The target is an Hpt domain-containing protein from an uncultured Eubacterium sp.

Target sequence: MQIKEFYGVIGSDYQKVFARLCSNAIITKFVKAFLQDESYCNFISEYKKGNLEDAFRAVHMFKGLCLNLGFENLSQSSIEITKALRGGKNDVTPQMIEKLTKDYNFVVENIKNIDD

Starting nanobody (VHH), numbered sequentially along the chain: QVQLVESGGGLVQPGGSLRLSCAASGFTFRDYAMSWVRQAPGEGFEWVSSISYSGVTVDGDSAKGRFTTSRDDAKNTLYLQMSNLQPEDTGVYYCATGENWVGPGEYLSWGQGTQVTVSS

Structure prediction before any mutation:
Amino acid sequence: MQIKEFYGVIGSDYQKVFARLCSNAIITKFVKAFLQDESYCNFISEYKKGNLEDAFRAVHMFKGLCLNLGFENLSQSSIEITKALRGGKNDVTPQMIEKLTKDYNFVVENIKNIDD
Amino acid sequence: QVQLVESGGGLVQPGGSLRLSCAASGFTFRDYAMSWVRQAPGEGFEWVSSISYSGVTVDGDSAKGRFTTSRDDAKNTLYLQMSNLQPEDTGVYYCATGENWVGPGEYLSWGQGTQVTVSS
Repeated sequence: MQIKEFYGVIGSDYQKVFARLCSNAIITKFVKAFLQDESYCNFISEYKKGNLEDAFRAVHMFKGLCLNLGFENLSQSSIEITKALRGGKNDVTPQMIEKLTKDYNFVVENIKNIDD
Repeated sequence: QVQLVESGGGLVQPGGSLRLSCAASGFTFRDYAMSWVRQAPGEGFEWVSSISYSGVTVDGDSAKGRFTTSRDDAKNTLYLQMSNLQPEDTGVYYCATGENWVGPGEYLSWGQGTQVTVSS
């Protein structure tokens, strides 16, 4: 599928992203590079270890990447976790992790269907 | 406060190579994405490349296959290795940082730039 169709499938506003990046080719490069980003996996790993400061750093960066790429649902689930960890607290619930992981996997799975 | 200082620019013949450096201070460098941006005389800014905090790079079309962006978090330094330089690559090269920013757009801080001149 083409990059515009991808944004439609994940329920995100392609025109907002295009207005900022001004190139289908640039958008596609960054969306495909998302598959190489380690911040999601780093968040999961550090959170499981109880390293809440490192977990916050990872999910905060992940949130920024998702906002930059316009992944609206995944941005929202990462924002909720970022807020729950801000300031050294841990208000994260298992349901919040489950939602993040579901939203992440949906985006990743659909990126693999984008034509070169 | 936040300081970004580019270096390594100069005069080079077409086909030549340069390595640009950007020394960063005043923030936790390892936590930020970094970008290279350039400006030819009388033109707007052109995004060259970005590198995530974890070392994932995305290159603009002008950089494709010729430029390599890397970072050394222990030295708080961003690098741009340029090869096969052409006259079109002439310009001022800036490093920039933003909170989790990737690609062209809004930057929190810029360096002063370093001049690259490719002269036939």

All structures and binding effects here are computed rather than measured, and they may be mistaken.

The first trial, W101Y, changes the binder's CDR3 residue Trp101, which rests against target Asn68. It is predicted to impair binding severely, and the starting design remains the baseline. The variant has no reliable modelled pose, so its contacts are unknown. In this version of the loop, the smaller tyrosine ring may not replace the surface that tryptophan provides.

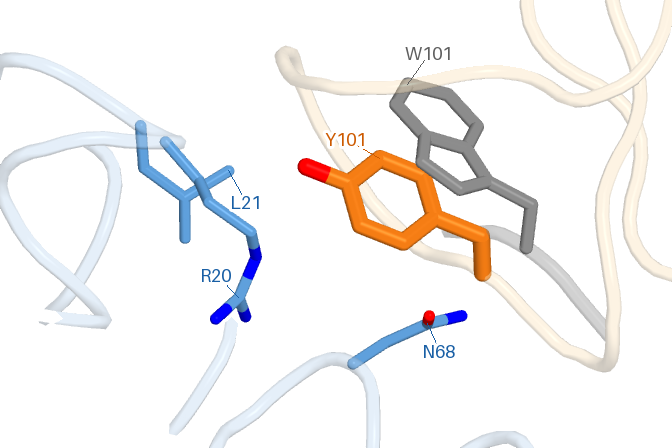
W101Y is shown with target Arg20, Leu21 and Asn68, with the old side chain in gray, the new one in orange and target residues in blue. Only one of the repeated predictions is pictured each time, with dashes for its possible hydrogen bonds; some don't hold up in repeat predictions, and the text doesn't count them.

N100P replaces the neighboring binder residue Asn100, whose backbone forms a hydrogen bond with target Asn68. Binding is predicted to be greatly impaired, and the change is dropped. The complex is poorly defined, but proline lacks an amide hydrogen and restricts the backbone, either of which could disrupt this part of CDR3.

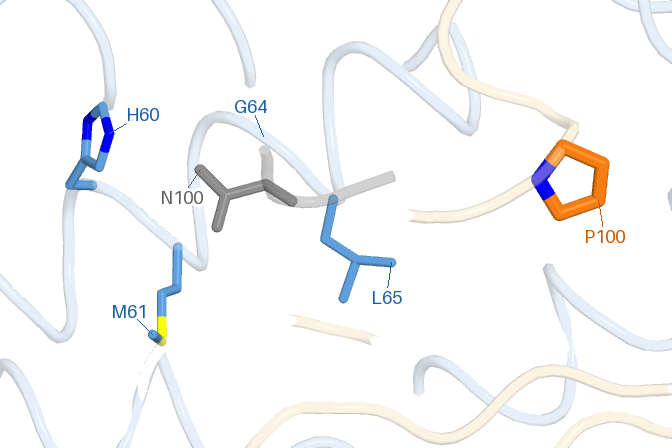
N100P is overlaid on the baseline pose, beside target His60, Met61, Gly64 and Leu65.

In CDR2, S54Q lengthens binder Ser54, which only grazes target Asp37 and Glu38. Predicted binding is essentially unchanged, so serine stays. Gln54 lies against Glu38 and hydrogen-bonds to its backbone, a gain perhaps offset by the cost of ordering and desolvating a flexible polar side chain.

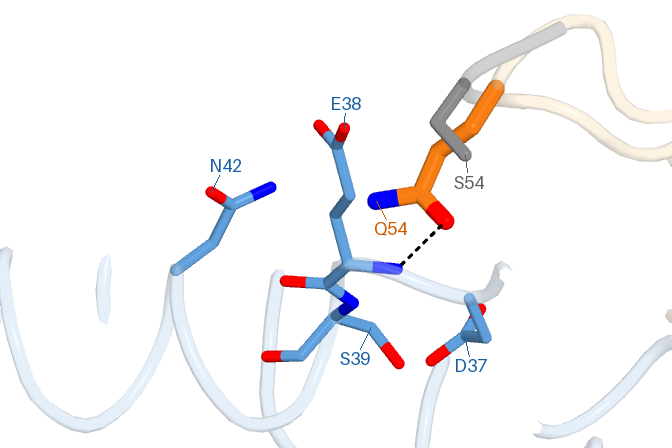
S54Q is shown with target Asp37, Glu38, Ser39 and Asn42.

S50A removes the hydroxyl from binder Ser50, a CDR2 residue in contact with target Phe30. The change is predicted to be about neutral and is not kept. Alanine touches the same ring, which suggests that the hydroxyl contributes little.

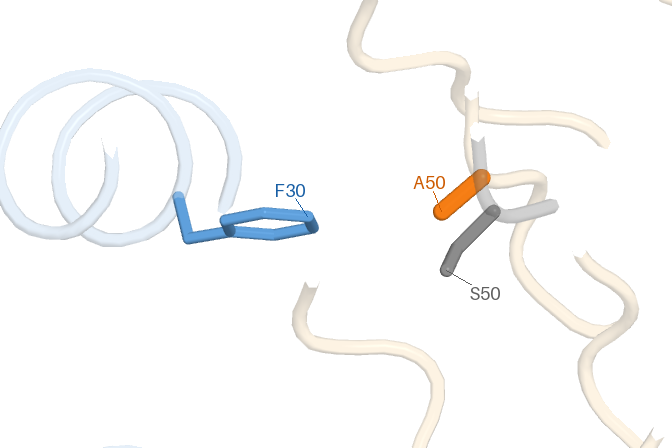
S50A is shown beside target Phe30.

R30S alters CDR1, where binder Arg30 places its positive charge near that of target Arg57. It is predicted to impair binding sharply, and arginine is retained. No dependable pose emerges. Relieving charge repulsion would ordinarily be expected to help, so the contacts do not explain this result.

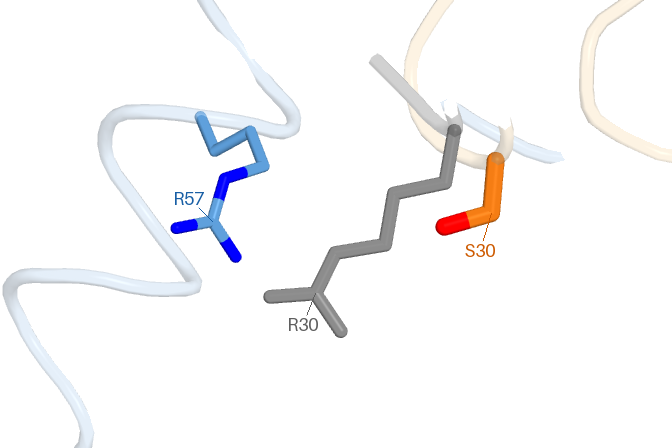
R30S is shown beside target Arg57.

D59E extends the acidic side chain of binder Asp59, a CDR2 residue that hydrogen-bonds through its backbone to target Lys29. Predicted binding stays about level, and the baseline stands. Glu59 keeps the bond, which needs no particular side chain. Elsewhere, binder Asn100 gains packing against target Asn68, and binder Val102 against target Asn68 and Leu69, without evident benefit.

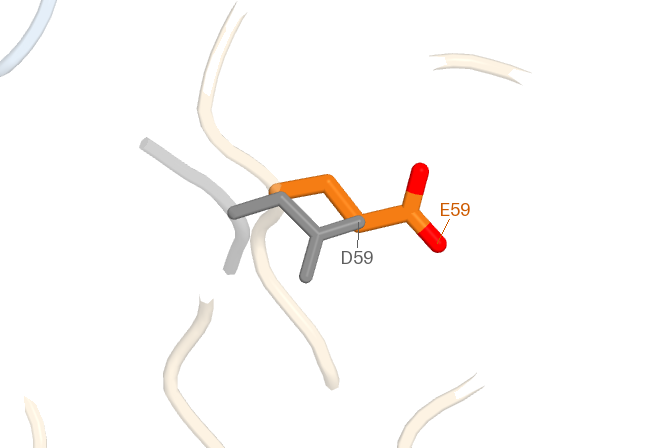
D59E is shown with no target residue close enough to draw.

G103D adds a charged side chain at CDR3 Gly103, which makes only glancing contact with target Phe30. The change is predicted to impair binding strongly and is discarded. The variant cannot be placed with confidence. One plausible cause is the cost of stripping water from a carboxylate beside a nonpolar ring.

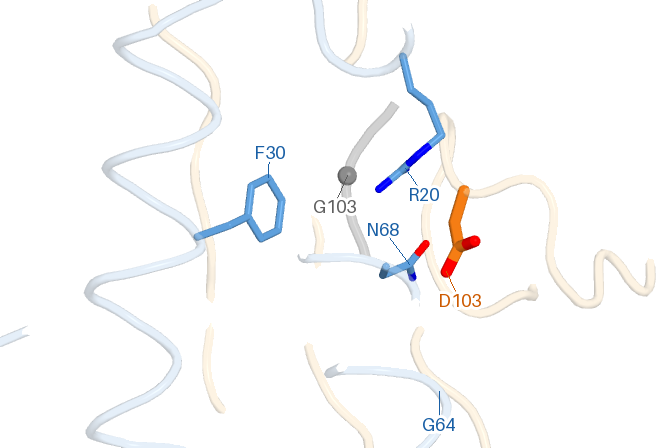
G103D is overlaid on the baseline pose, with target Arg20, Phe30, Gly64 and Asn68.

V102H replaces the adjacent binder residue Val102, which sits against target Phe30. This trial is predicted to impair binding, so valine stays. The new contacts are uncertain, but the larger, more polar imidazole may fit this hydrophobic site less well than a compact aliphatic group.

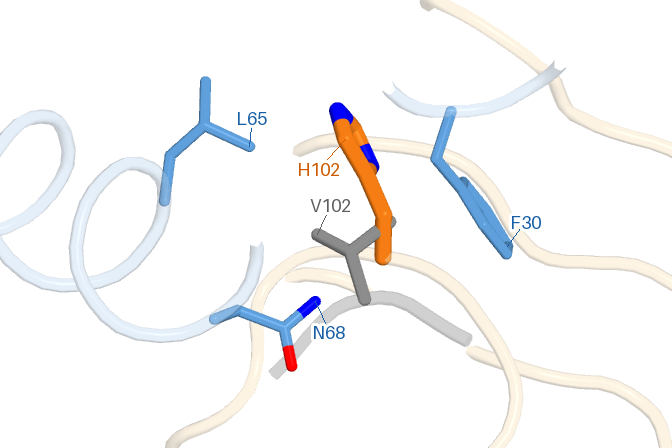
V102H is shown with target Phe30, Leu65 and Asn68.

D31N neutralizes CDR1 Asp31, which touches target Arg57 and Met61 and forms a salt bridge with the arginine. Little change in binding is predicted, and the baseline keeps aspartate. Asn31 holds on to Met61 but loses Arg57, while binder Asn100 and Val102 gain packing on target Asn68, with Asn100 also gaining a hydrogen bond to it. Either the salt bridge is worth little or these CDR3 contacts compensate.

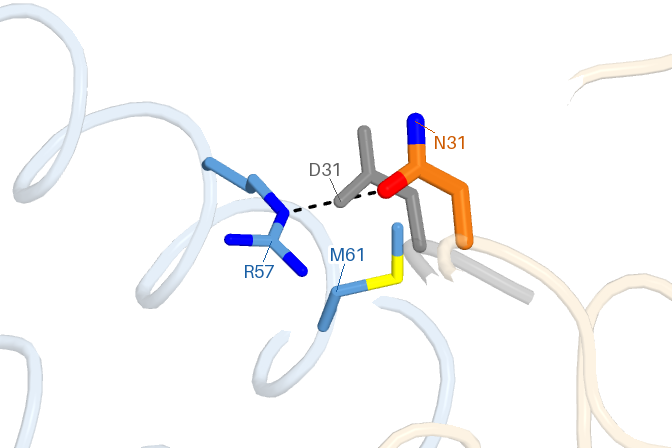
D31N is shown with target Arg57 and Met61.

Y53L changes CDR2 Tyr53, which lies against target Ser39 and Met61 and hydrogen-bonds to target Asn42. Leucine is predicted to impair binding and is not adopted. Without a reliable pose, the cause can only be inferred: leucine has neither the flat ring nor the hydroxyl, and either loss could matter.

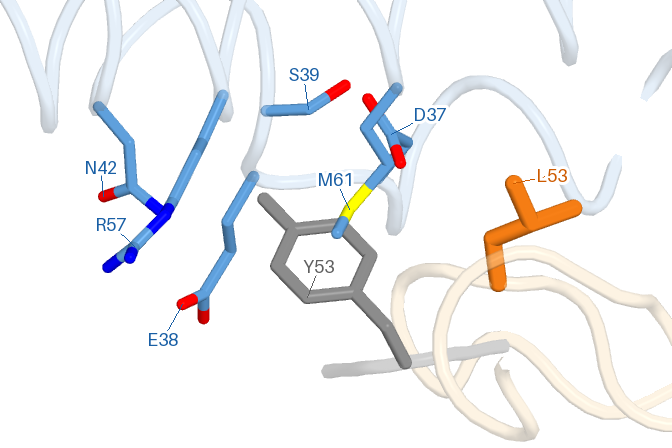
Y53L is shown with target Asp37, Glu38, Ser39, Asn42, Arg57 and Met61.

D59Y puts an aromatic ring at binder Asp59, whose backbone bonds to target Lys29. Binding is predicted to be much the same, and aspartate remains. The backbone bond persists, and binder Asn100 and Val102 gain packing on target Asn68. The similar behavior of aspartate, glutamate and tyrosine suggests that this position contributes mainly through its backbone.

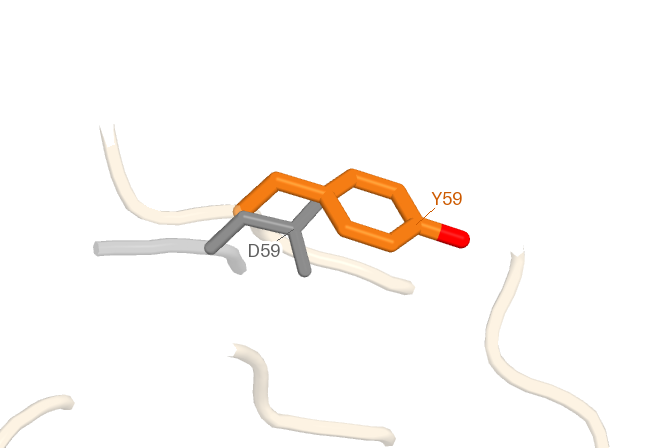
D59Y is shown with no target residue near enough to include.

G103T places a small branched side chain at binder Gly103, which just brushes target Phe30. It is predicted to improve binding, and the variant becomes the baseline. Thr103 packs against target Leu21 and Phe30, and the binder's framework Trp47 gains contact with target Lys29. Threonine probably fills space beside these nonpolar residues without the charge penalty of aspartate, and its branching may also shape the loop.

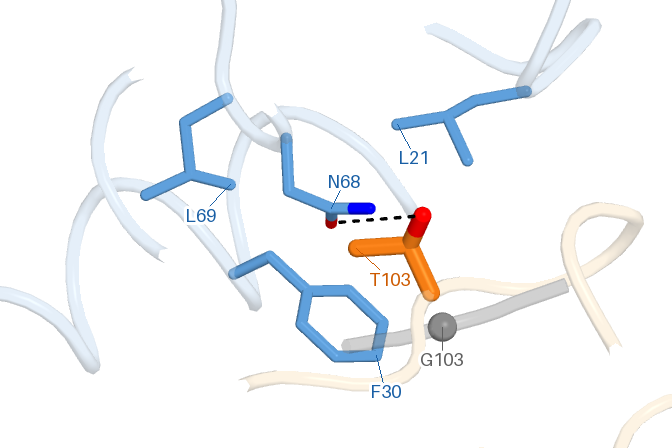
G103T is shown with target Leu21, Phe30, Asn68 and Leu69.

On the G103T baseline, V56L enlarges CDR2 Val56, which contacts target Gln36. The change is predicted to impair binding and is set aside. Leu56 reaches target Ala33 as well as Gln36, but binder Trp47 loses its contact with target Lys29. The longer side chain may nudge the binder out of position, outweighing the local gain.

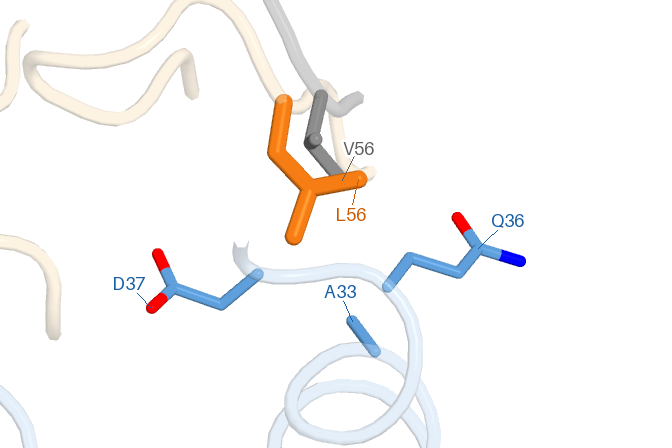
V56L is shown with target Ala33, Gln36 and Asp37.

N100D exchanges an amide for a carboxylate at binder Asn100, which in the current baseline rests on target Gly64. Binding is predicted to be severely impaired, so asparagine is kept. No well-defined complex results. Because the two side chains are nearly the same shape, the likely cause is the added charge or the loss of a hydrogen-bond donor.

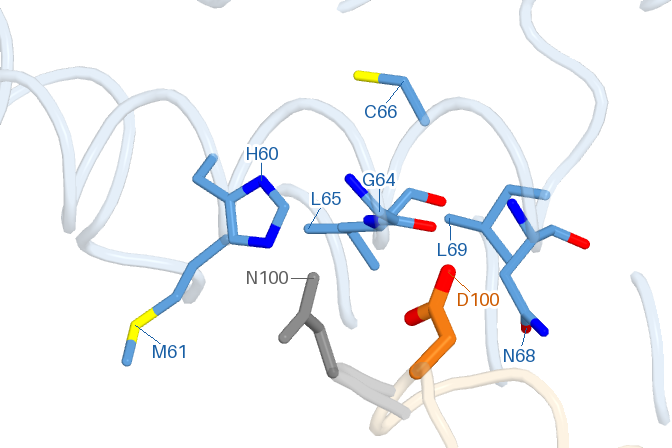
N100D is overlaid on the baseline pose, with target His60, Met61, Gly64, Leu65, Cys66, Asn68 and Leu69.

W101Y is next applied to the G103T baseline, in which binder Trp101 lies against target Phe30 and Leu65. Here it is predicted to improve binding, and the baseline becomes W101Y+G103T. Tyr101 packs against target Phe30, Ala33 and Leu65 and hydrogen-bonds to the backbone of target Phe30 and Phe34. Elsewhere, hydrogen bonds form from binder Tyr53 to target Asn42 and from binder Asn100 to the backbone of target Gly64, and binder Ser54 settles against target Glu38. Binder Trp47, Ser50 and Thr103 lose contact with target Lys29, Phe30 and Leu21, respectively.

The same change is strongly unfavorable in the starting design, where Trp101 sits against target Asn68 instead. The two backgrounds differ only by G103T, so threonine appears to redirect position 101 into a site that suits both a tyrosine ring and its hydroxyl.

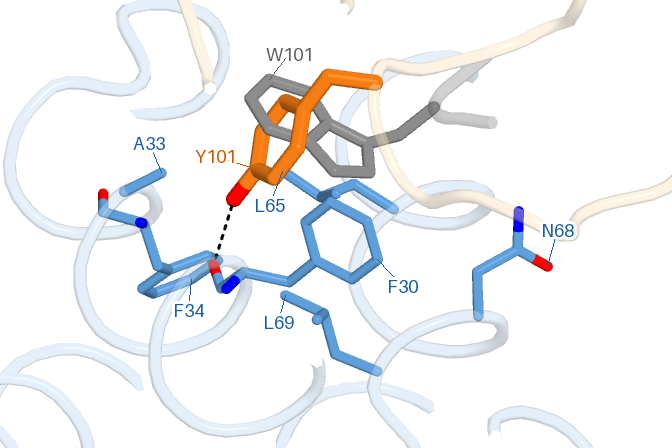
W101Y is shown with target Phe30, Ala33, Phe34, Leu65, Asn68 and Leu69.

P104F replaces CDR3 Pro104, which in this baseline has only slight contact with target Leu21. Phenylalanine is predicted to improve binding and is carried forward. Its ring lies against target Leu21, Ile26 and Phe30, while binder Tyr53 loses its hydrogen bond to target Asn42. Covering this hydrophobic patch probably more than repays the lost bond.

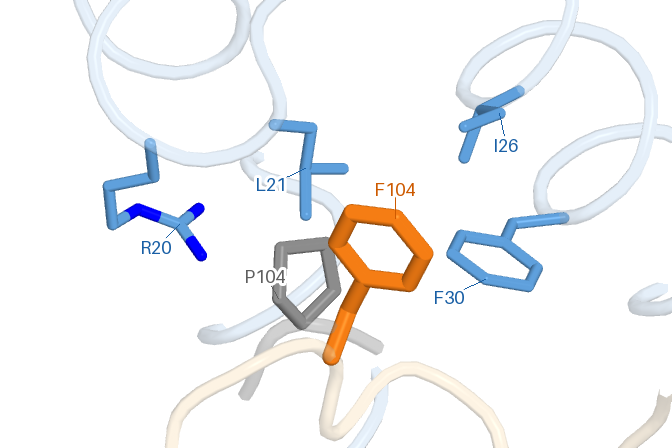
P104F is shown with target Arg20, Leu21, Ile26 and Phe30.

The best design overall is W101Y+G103T+P104F. It is predicted to bind far better than the starting nanobody, and its interface is modelled with confidence.

Final sequence: QVQLVESGGGLVQPGGSLRLSCAASGFTFRDYAMSWVRQAPGEGFEWVSSISYSGVTVDGDSAKGRFTTSRDDAKNTLYLQMSNLQPEDTGVYYCATGENYVTFGEYLSWGQGTQVTVSS

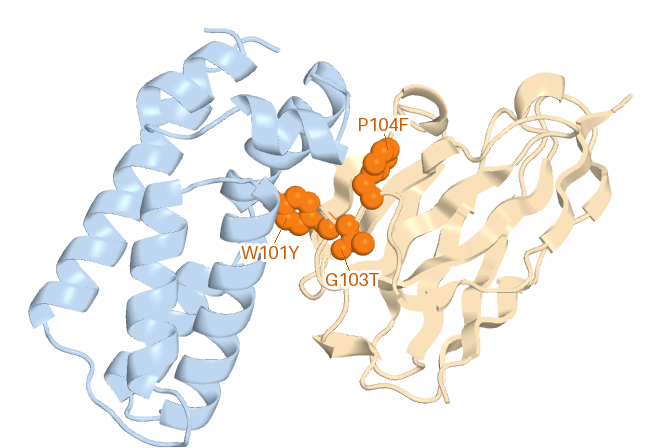
The whole final complex is shown with the target in pale blue, the binder in pale orange and the side chains changed by W101Y+G103T+P104F as orange spheres.

Against this target, the predictions favor a binder that covers the nonpolar helical surface around target Phe30 with an uncharged stretch of CDR3. Binder Tyr101 combines aromatic packing with hydrogen bonds to the target backbone. Binder Val102 supplies a compact hydrophobic group among target Leu21, Phe30, Asn68 and Leu69, and binder Phe104 lays a large ring over target Leu21, Ile26 and Phe30. Binder position 100 favors a neutral amide, which in the final model touches target Leu65 and hydrogen-bonds to Asn68. Threonine is favored at binder position 103, perhaps for its effect on loop shape, since it is not among the main final contacts. Tyr101 is favored only with that threonine present, so a rejected change can be worth retesting once a neighbor has changed.

Around this core, binder Trp47 and Val58 also cover target Phe30, and binder Asp31 and Asp61 form salt bridges with target Arg57 and Lys29, respectively. Of these binder residues only Asp31 is varied, and asparagine serves about as well. The predictions prefer tyrosine at binder position 53 and valine at 56, and are largely indifferent to the changes tried at 50, 54 and 59. They disfavor aspartate at binder position 100 or 103, proline at 100, histidine at 102, leucine at 53 or 56, and serine in place of Arg30, even though that arginine sits near a like charge.